# An antibody Fv against a Nocardia prevent-host-death family protein

The target is a prevent-host-death family protein from Nocardia: MHFEEFRAVGALDEEIAADLADVASRYGSYVTISCHGRTVHALVLPMCWDVLQIRAGDLVTVITERGHRPSNDEDRRALQDFVDSFHRLTTPRRAVALQ

The starting Fv, with VH and VL each numbered sequentially: VH: EVQLVESGGSVVQPGRALRLSCAASGITLSSHNMYWVRQAPGKGLEWLGYISPSGSKRYYADSVKGRFTISRDNSKNTLYLQMNSLRIEDTAVYYCAKLVVYISEDDYEEDVWGQGTTVTVSS VL: QSVLTQPRSVSGSPGQSVTISCTGTSSYIGDLVAVSWYQQHPGKAPKFMIYDVSNRASGVPDRFSGSKSGNTASLIISGLQAEDEADYYCSSFQFPKSIVFGGGTQLTVL

This is the structural model for those sequences.
Amino acid sequence: MHFEEFRAVGALDEEIAADLADVASRYGSYVTISCHGRTVHALVLPMCWDVLQIRAGDLVTVITERGHRPSNDEDRRALQDFVDSFHRLTTPRRAVALQ
Amino acid sequence: EVQLVESGGSVVQPGRALRLSCAASGITLSSHNMYWVRQAPGKGLEWLGYISPSGSKRYYADSVKGRFTISRDNSKNTLYLQMNSLRIEDTAVYYCAKLVVYISEDDYEEDVWGQGTTVTVSS
Amino acid sequence: QSVLTQPRSVSGSPGQSVTISCTGTSSYIGDLVAVSWYQQHPGKAPKFMIYDVSNRASGVPDRFSGSKSGNTASLIISGLQAEDEADYYCSSFQFPKSIVFGGGTQLTVL
């Protein structure tokens, strides 16, 4: 099991939710994301992203567990990819352009 | 008391259209994804699609995509299913529902189902 | 055709236990996500029993329990009672944006 807690840099929308679910779909890990006392399975995000009510500055928790390939650190890689993608996809375009 | 009540089911010929309504009480529909599910006689449950709280997102099962439209009127606390180009295999009891597909750590939200309305498509 | 496979029927005697299985078509991803279980008596709407694999809905007796192992979710009913005779359906989220139901299992209490 791997876990990360962070402050969101921005909100989700339907397209970001679909992209995050696609990231999770590449791994055998069980990926969940939580905010405001609600938890959604990452694969369900395209249907339920808005129940999390994530806004910039909100505390978000992501957990990965039961990876299909334990010898490959699958849960750690899934967590790293999902969280990195979350930050990239929720960063305002203006801020990204300055980099 | 939370209640969903479907109406508008009838006997119609193939190729016709029909509109179902789902009136809610004790629950504010504008806060929830809402779903339609059907059950053909002697068969299991079939998910038809859902609509988001604002109505901005709508998704349909392949079996009805392009023929059925889910809509909502949040000011009337009412959900709709517009069924066009009806086929004999659309014969079923139609349920509106609030389905729980996430986990709340505080007060748990539960499924709410209507009692169903029957649509019969026959020549 | 359902992508979630349930046995057509199971039976048990009062006081005994039965297990109803729900098997996905893939080994892991896209199946058995947010698994729920429903009870349906004849002529009635489905009743919400179990959500997210193992959590009991409000008012559901603790003789109903749920679990998942690999590609199979299970509903376990212990201490069978006559009123448990019903049809039982599993459901799961199916990636990317749909919900699927199993074909249903008829439970008979002998």

All structures and binding outcomes described here are computed predictions, and none comes from an experiment.

## The loops facing target residues Gly37 to Asp50

The first variant, VL A34S, ranks far worse than the starting design, which remains the parent sequence. VL Ala34, in CDR-L1, only grazes target His41. With serine there, the Fv cannot be placed on the target with confidence, so there are no new contacts to interpret. The site may be too tight or too nonpolar for a hydroxyl, but that is conjecture.

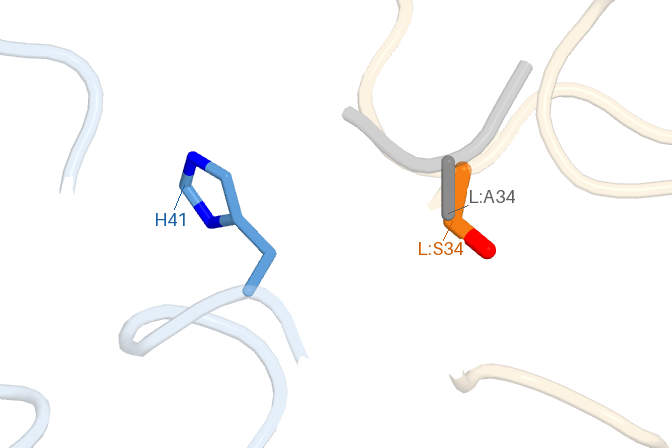
VL A34S beside target His41, with the old side chain in gray, the new one in orange and the target in blue. Only one of the repeated predictions is pictured each time, with dashes for its possible hydrogen bonds; the text follows the consensus of the predictions, so the two can differ.

With VH V101L/VL F95Y, predicted binding is stronger, and both mutations enter the parent sequence. In CDR-H3, VH Leu101 lies against target Val44, Met47 and Cys48, as valine does. In CDR-L3, VL Tyr95 keeps the phenylalanine's contacts with target Ala21 and Leu43 but gives up Ser25. The longer leucine may fill its hydrophobic site better, or the tyrosine hydroxyl may suit a partly exposed position. Because they arrive together, neither can take the credit.

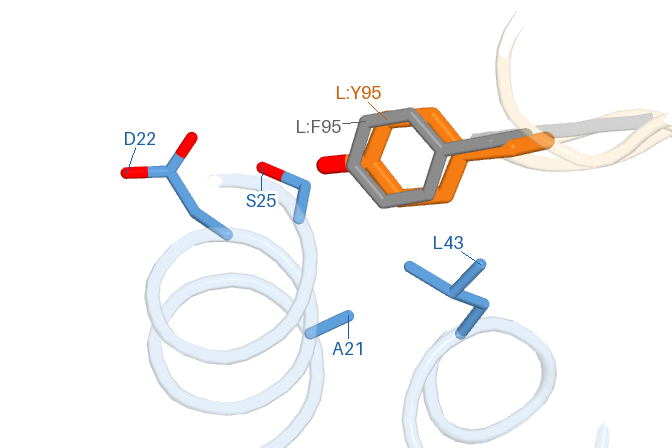
VL F95Y with target Ala21, Asp22, Ser25 and Leu43.

Predicted affinity decreases with VH S104N, and the mutation is dropped. VH Ser104 brushes target Gly37, while asparagine lightly touches both Gly37 and Arg38. Its CDR-H3 neighbors, VH Ile103 and Glu105, form backbone hydrogen bonds with the target, so a larger side chain may sit awkwardly in this closely paired stretch.

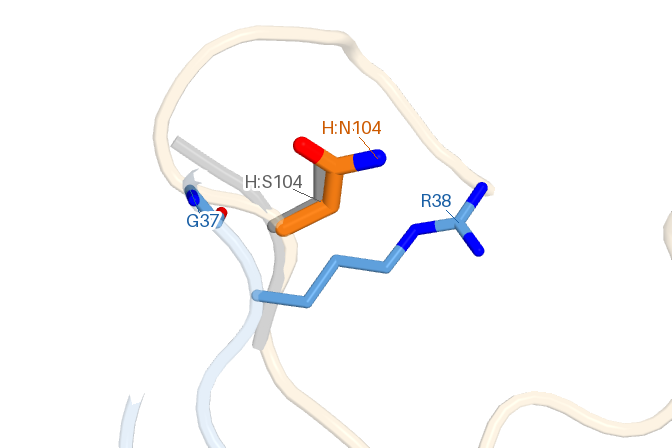
VH S104N next to target Gly37 and Arg38.

VH P53R, in CDR-H2, leaves predicted binding about the same and is not kept. Proline rests against target Asp50, and arginine preserves that contact while adding a salt bridge. Elsewhere, VH Tyr102 loses its packing with target Val40. The two effects may cancel, and an exposed salt bridge often yields little because both charges must shed water to form it.

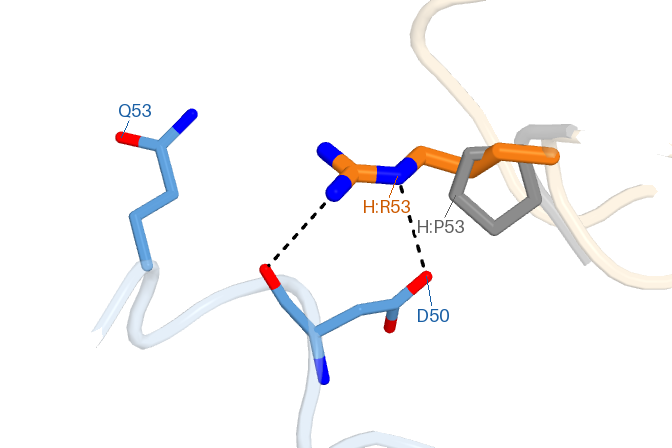
VH P53R with target Asp50 and Gln53.

## The surface around target Leu43 and Val44

VL Y95A ranks worse, so tyrosine stays. Its ring covers target Ala21 and Leu43, whereas alanine makes no lasting contact. New packing of VL Val33 with target Leu43 and of VL Lys97 with target Glu14 does not make up the difference. This suggests that a large side chain is useful here, although it does not tell us whether tyrosine is better than phenylalanine.

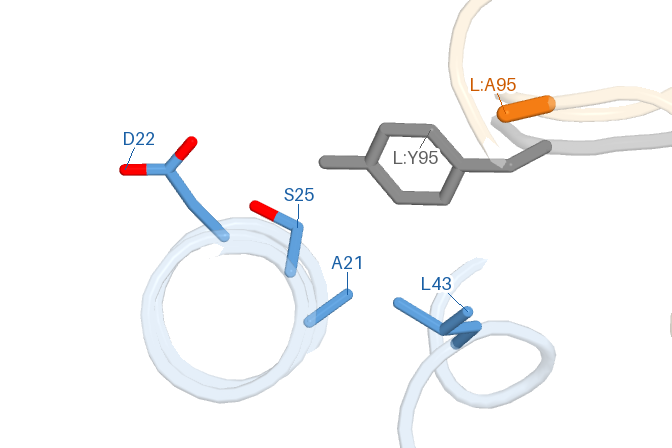
VL Y95A with target Ala21, Asp22, Ser25 and Leu43.

Predicted binding is far weaker for VL F93K, which is discarded. In CDR-L3, VL Phe93 spans a hydrophobic patch formed by target Leu43, Val44 and Met47, and lysine retains only Val44. A thin, flexible chain offers less packing surface than a ring, and placing a charge among nonpolar groups probably adds to the cost.

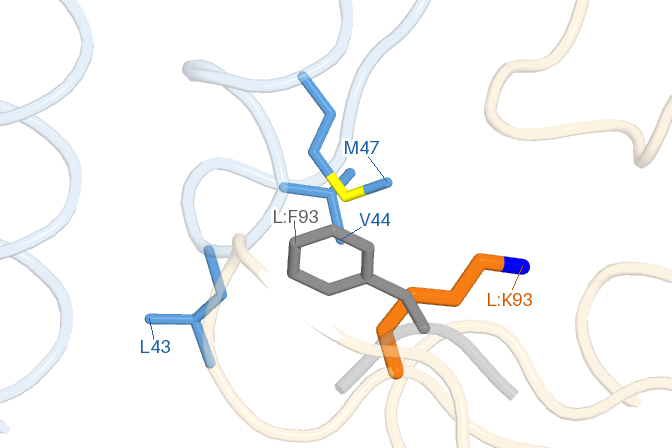
VL F93K facing target Leu43, Val44 and Met47.

VL D31R increases predicted affinity and joins the parent sequence. Aspartate at this CDR-L1 position has no stable partner on the target. Arginine forms a hydrogen bond to the backbone of target Tyr27 and also packs against target Leu43. The gain plausibly draws on both features of arginine: a long chain that can lie along a nonpolar surface, and a guanidinium group that can donate hydrogen bonds to backbone carbonyls.

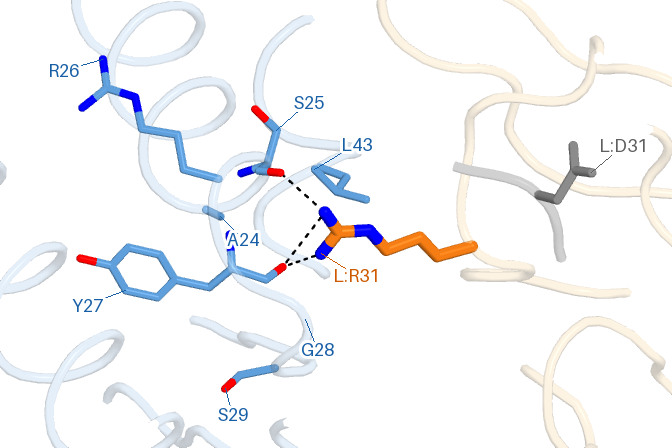
VL D31R with target Ala24 through Ser29 and Leu43.

The double variant VL V33I/K97P ranks worse, and neither mutation is carried forward. In CDR-L1, VL Val33 contacts target Tyr30 and His41, while isoleucine contacts His41 and Leu43. In CDR-L3, proline keeps the lysine's packing with target Pro46 and adds Met47, but cannot form its salt bridge to target Glu14. VL Arg31 also loses target Leu43, VH Tyr102 loses target Val40, and VH Leu101 trades target Cys48 for Val44. The missing salt bridge is a reasonable suspect, but the two effects cannot be separated.

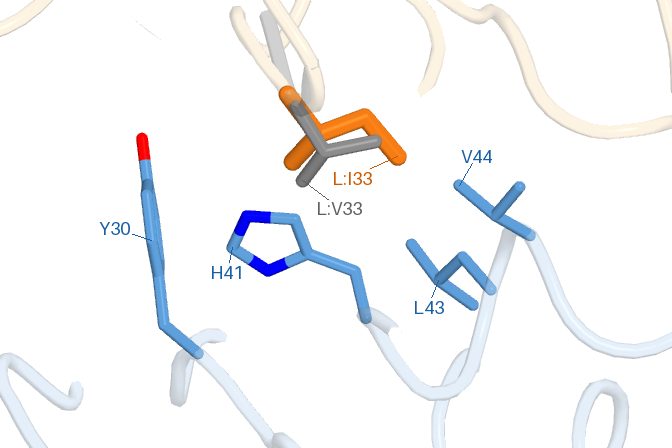
VL V33I with target Tyr30, His41, Leu43 and Val44.

VH L101F weakens predicted binding, so leucine is retained. In the current parent sequence, VH Leu101 sits against target Met47 and Cys48. Phenylalanine, though larger, only skims these two and target Val44. Shape seems to matter here as well as hydrophobicity, since a rigid, flat ring may not settle where branched valine and leucine both can.

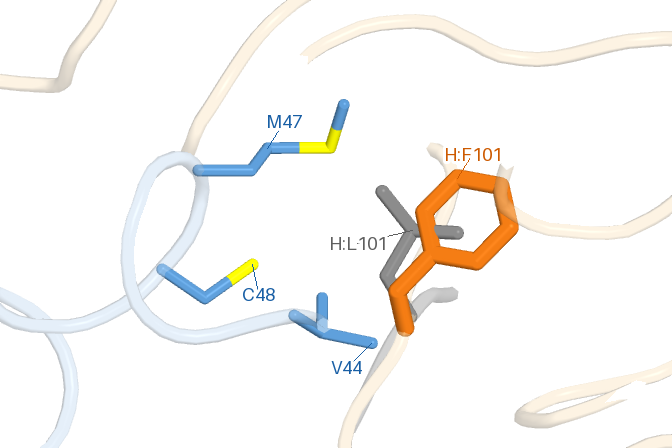
VH L101F near target Val44, Met47 and Cys48.

## The neighbors of target Met47 and His41

Predicted affinity decreases sharply with VL S98W, and the parent sequence stands. Serine and tryptophan at this CDR-L3 position both make only glancing contact with target Met47, so the added bulk brings no firm contact of its own. The adjacent VL Lys97 loses its packing with target Pro46, while VH Leu101 gains target Val44. The indole may push the loop out of its preferred shape.

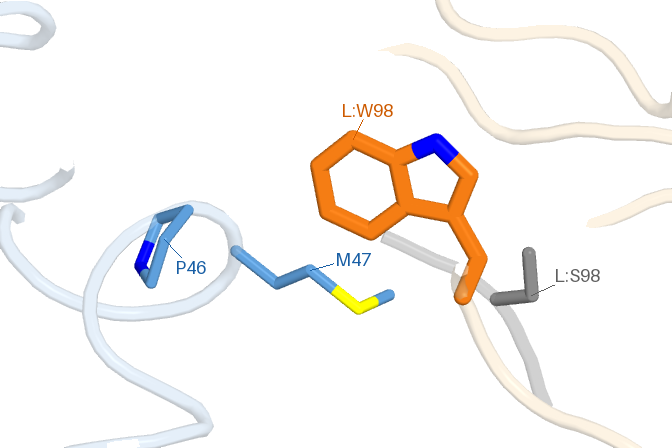
VL S98W beside target Pro46 and Met47.

VL S98G ranks worse and is set aside. Glycine loses the serine's faint contact with target Met47. Again VL Lys97 leaves target Pro46 and VH Leu101 gains target Val44, and this time VL Arg31 also leaves target Leu43. Since a larger and a smaller residue disturb the same neighbor, serine probably helps to shape CDR-L3, which glycine may make too flexible.

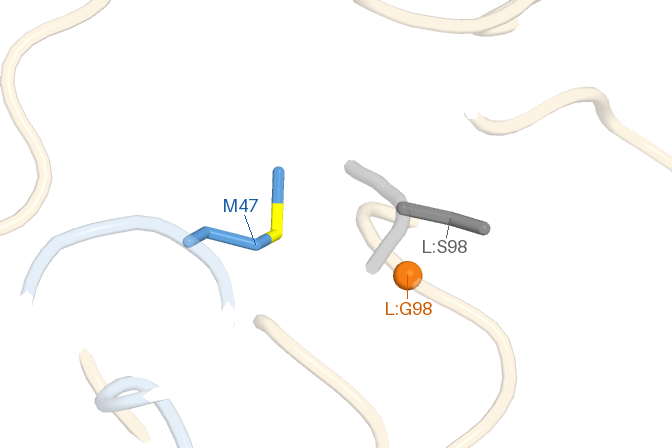
VL S98G beside target Met47.

With VL V33R, predicted binding is much weaker, and valine stays. Arginine exchanges the valine's contacts with target Tyr30 and His41 for one with Leu43. Meanwhile VL Arg31 loses both its hydrogen bond to target Tyr27 and its packing with target Leu43. Two nearby arginines may repel each other or compete for the same surface.

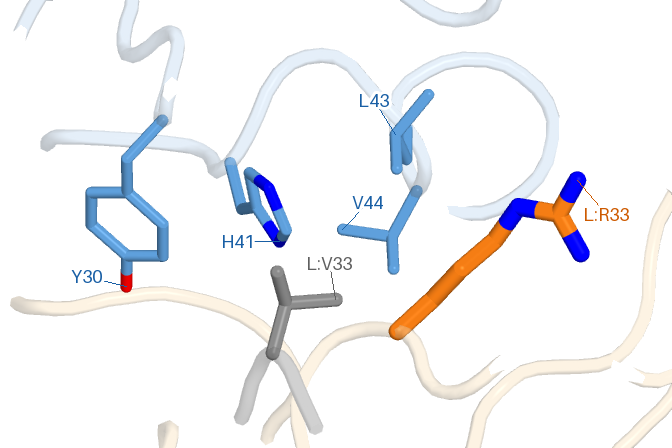
VL V33R with target Tyr30, His41, Leu43 and Val44.

VH Y35M/VL P96L ranks far worse, and both mutations are discarded. VH Tyr35, in CDR-H1, presses against target Met47, and VL Pro96, in CDR-L3, lightly touches target Leu43 and Pro46. Neither replacement holds a steady contact. The surroundings rearrange: among other shifts, the hydrogen bond to the backbone of target Met47 passes from VH Asn33 to VH Tyr50, and VH Lys57 gains a salt bridge to target Asp50. The cost could come from losing an aromatic wall, a loop-stiffening proline, or both.

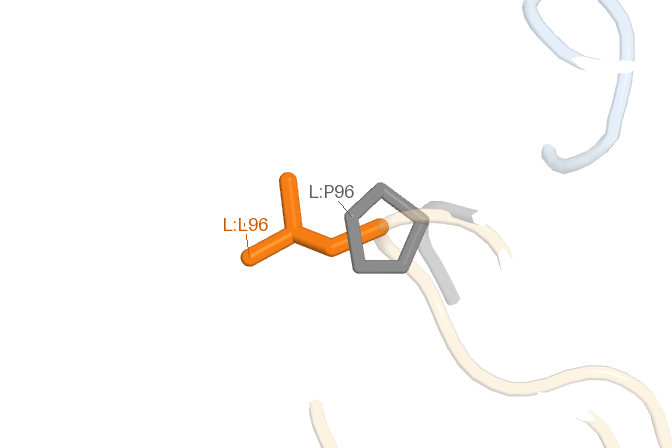
VL P96L, with no target residue close enough to be drawn.

VH Y50H, in CDR-H2, greatly decreases predicted affinity and is not adopted. Histidine still contacts target Met47, as tyrosine does. However, VH Tyr35 loses that same methionine, VL Arg31 loses target Leu43 and VL Lys97 loses target Pro46, although VH Leu101 gains target Val44. The smaller, more polar ring seems less able to support the cluster around the methionine.

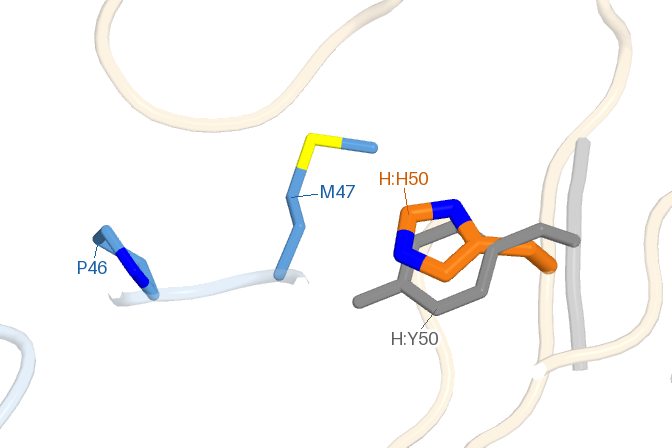
VH Y50H with target Pro46 and Met47.

## Along CDR-H3, CDR-H2 and CDR-L3

Predicted binding is far weaker with VH S104Y, so serine remains. In this parent sequence, VH Ser104 grazes target Gly37 and Arg38. Tyrosine finds no stable partner, and nearby VH Tyr102 loses its packing with target Arg38, while VH Leu101 picks up target Val44. Together with the asparagine variant, this suggests that the position needs a small side chain.

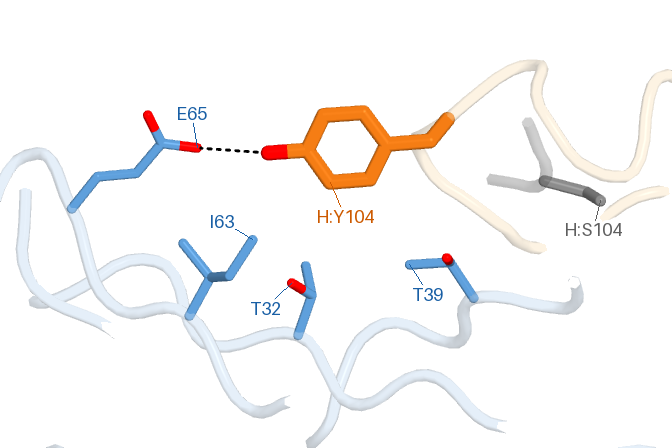
VH S104Y, with the old binder laid onto the new pose, and target Thr32, Thr39, Ile63 and Glu65.

VH G55T ranks better and becomes part of the parent sequence. Glycine at this CDR-H2 position makes no persistent contact, and threonine only brushes target Trp49. The larger change is next door, where VH Ser54 now packs against target Asp50 and hydrogen bonds to it through both backbone and side chain. VH Lys57 loses packing with target Glu14, as does VH Leu101 with target Cys48. Threonine restricts the backbone more than glycine, so it may act indirectly by holding its neighbor in position.

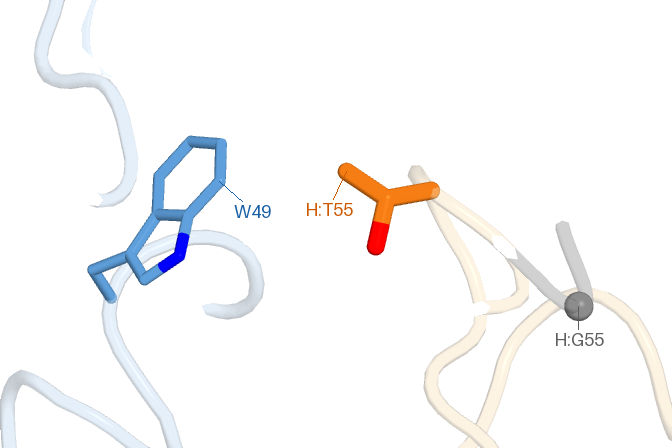
VH G55T near target Trp49, with the old binder laid onto the new pose.

Predicted affinity decreases with VH I103K, which is dropped. Both isoleucine and lysine make the same backbone hydrogen bond with target Thr39, and VH Leu101 regains target Cys48, so the contacts do not explain the result. One possibility is that β-branched isoleucine better favors the extended shape needed to pair with a target strand.

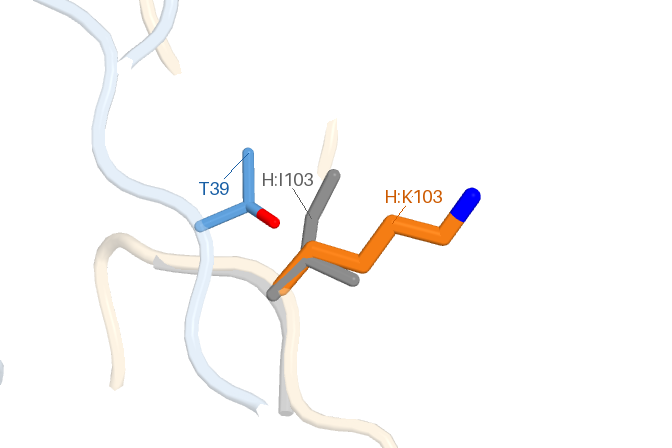
VH I103K beside target Thr39.

VL S98G, now made in the parent sequence carrying VH Thr55, ranks far worse and is again left out. Glycine, like serine, just reaches target Met47. VL Lys97, however, loses both its packing with target Pro46 and its salt bridge to target Glu14. New contacts from VH Trp47, Tyr50 and Lys57, to target Met47, Pro46 and Glu14 respectively, do not compensate. The repeated disturbance of VL Lys97 supports a structural role for the serine.

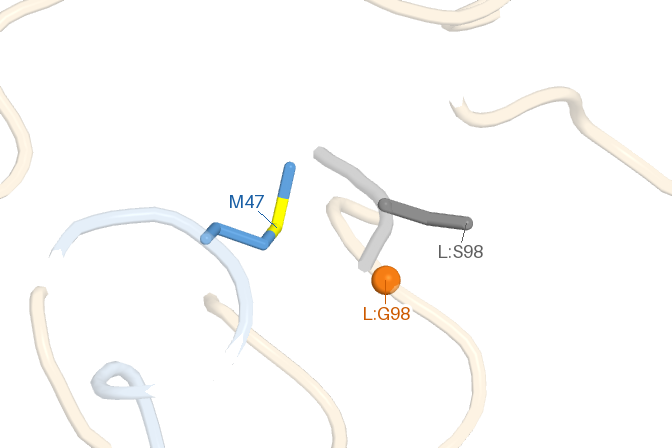
VL S98G shown with target Met47.

## The interface as a whole

The best design carries VH G55T/V101L and VL D31R/F95Y. It ranks far better than the starting design, and its interface is predicted with confidence.

Its sequence is: VH: EVQLVESGGSVVQPGRALRLSCAASGITLSSHNMYWVRQAPGKGLEWLGYISPSTSKRYYADSVKGRFTISRDNSKNTLYLQMNSLRIEDTAVYYCAKLVLYISEDDYEEDVWGQGTTVTVSS VL: QSVLTQPRSVSGSPGQSVTISCTGTSSYIGRLVAVSWYQQHPGKAPKFMIYDVSNRASGVPDRFSGSKSGNTASLIISGLQAEDEADYYCSSFQYPKSIVFGGGTQLTVL

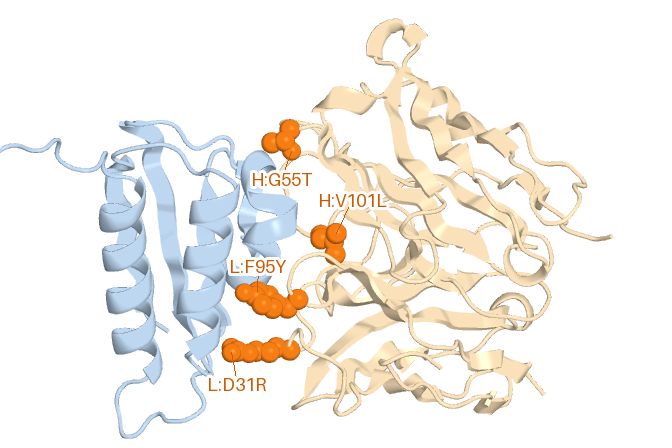
The whole final complex, with the target in pale blue, the binder in pale orange and side chains that differ from the start as orange spheres.

The predictions favor a hydrophobic center built around target Met47 and Leu43. VH Tyr35, VH Tyr50 and VL Phe93 surround the methionine with aromatic rings, joined by the branched aliphatic chains of VH Leu101 and VL Ile99. Target Leu43 is covered by VL Phe93, a second aromatic ring at VL 95 and the long chain of VL Arg31, which in this design also hydrogen bonds to the backbone of target Ser25 and Tyr27.

Around that center, the favored design supplies polar partners. VH Lys57, VH Tyr59 and VL Lys97 meet target Glu14, and VH Ser54 engages target Asp50 with threonine beside it. VL Asp52 hydrogen bonds to target His41, and the framework residue VL Lys68 to target Tyr30. CDR-H3 pairs its backbone with target Gly37 and Thr39, while VH Tyr102 and Glu109 hold target Arg38 through packing and a salt bridge.

The predictions also favor keeping several residues whose side chains touch little: alanine at VL 34, serine at VL 98 and VH 104, and isoleucine at VH 103. They argue against a positive charge at VL 33, VL 93 or VH 103, and against phenylalanine at VH 101, histidine at VH 50 and alanine at VL 95. Extra bulk at VH 104 or VL 98 is likewise disfavored, as is glycine at VL 98.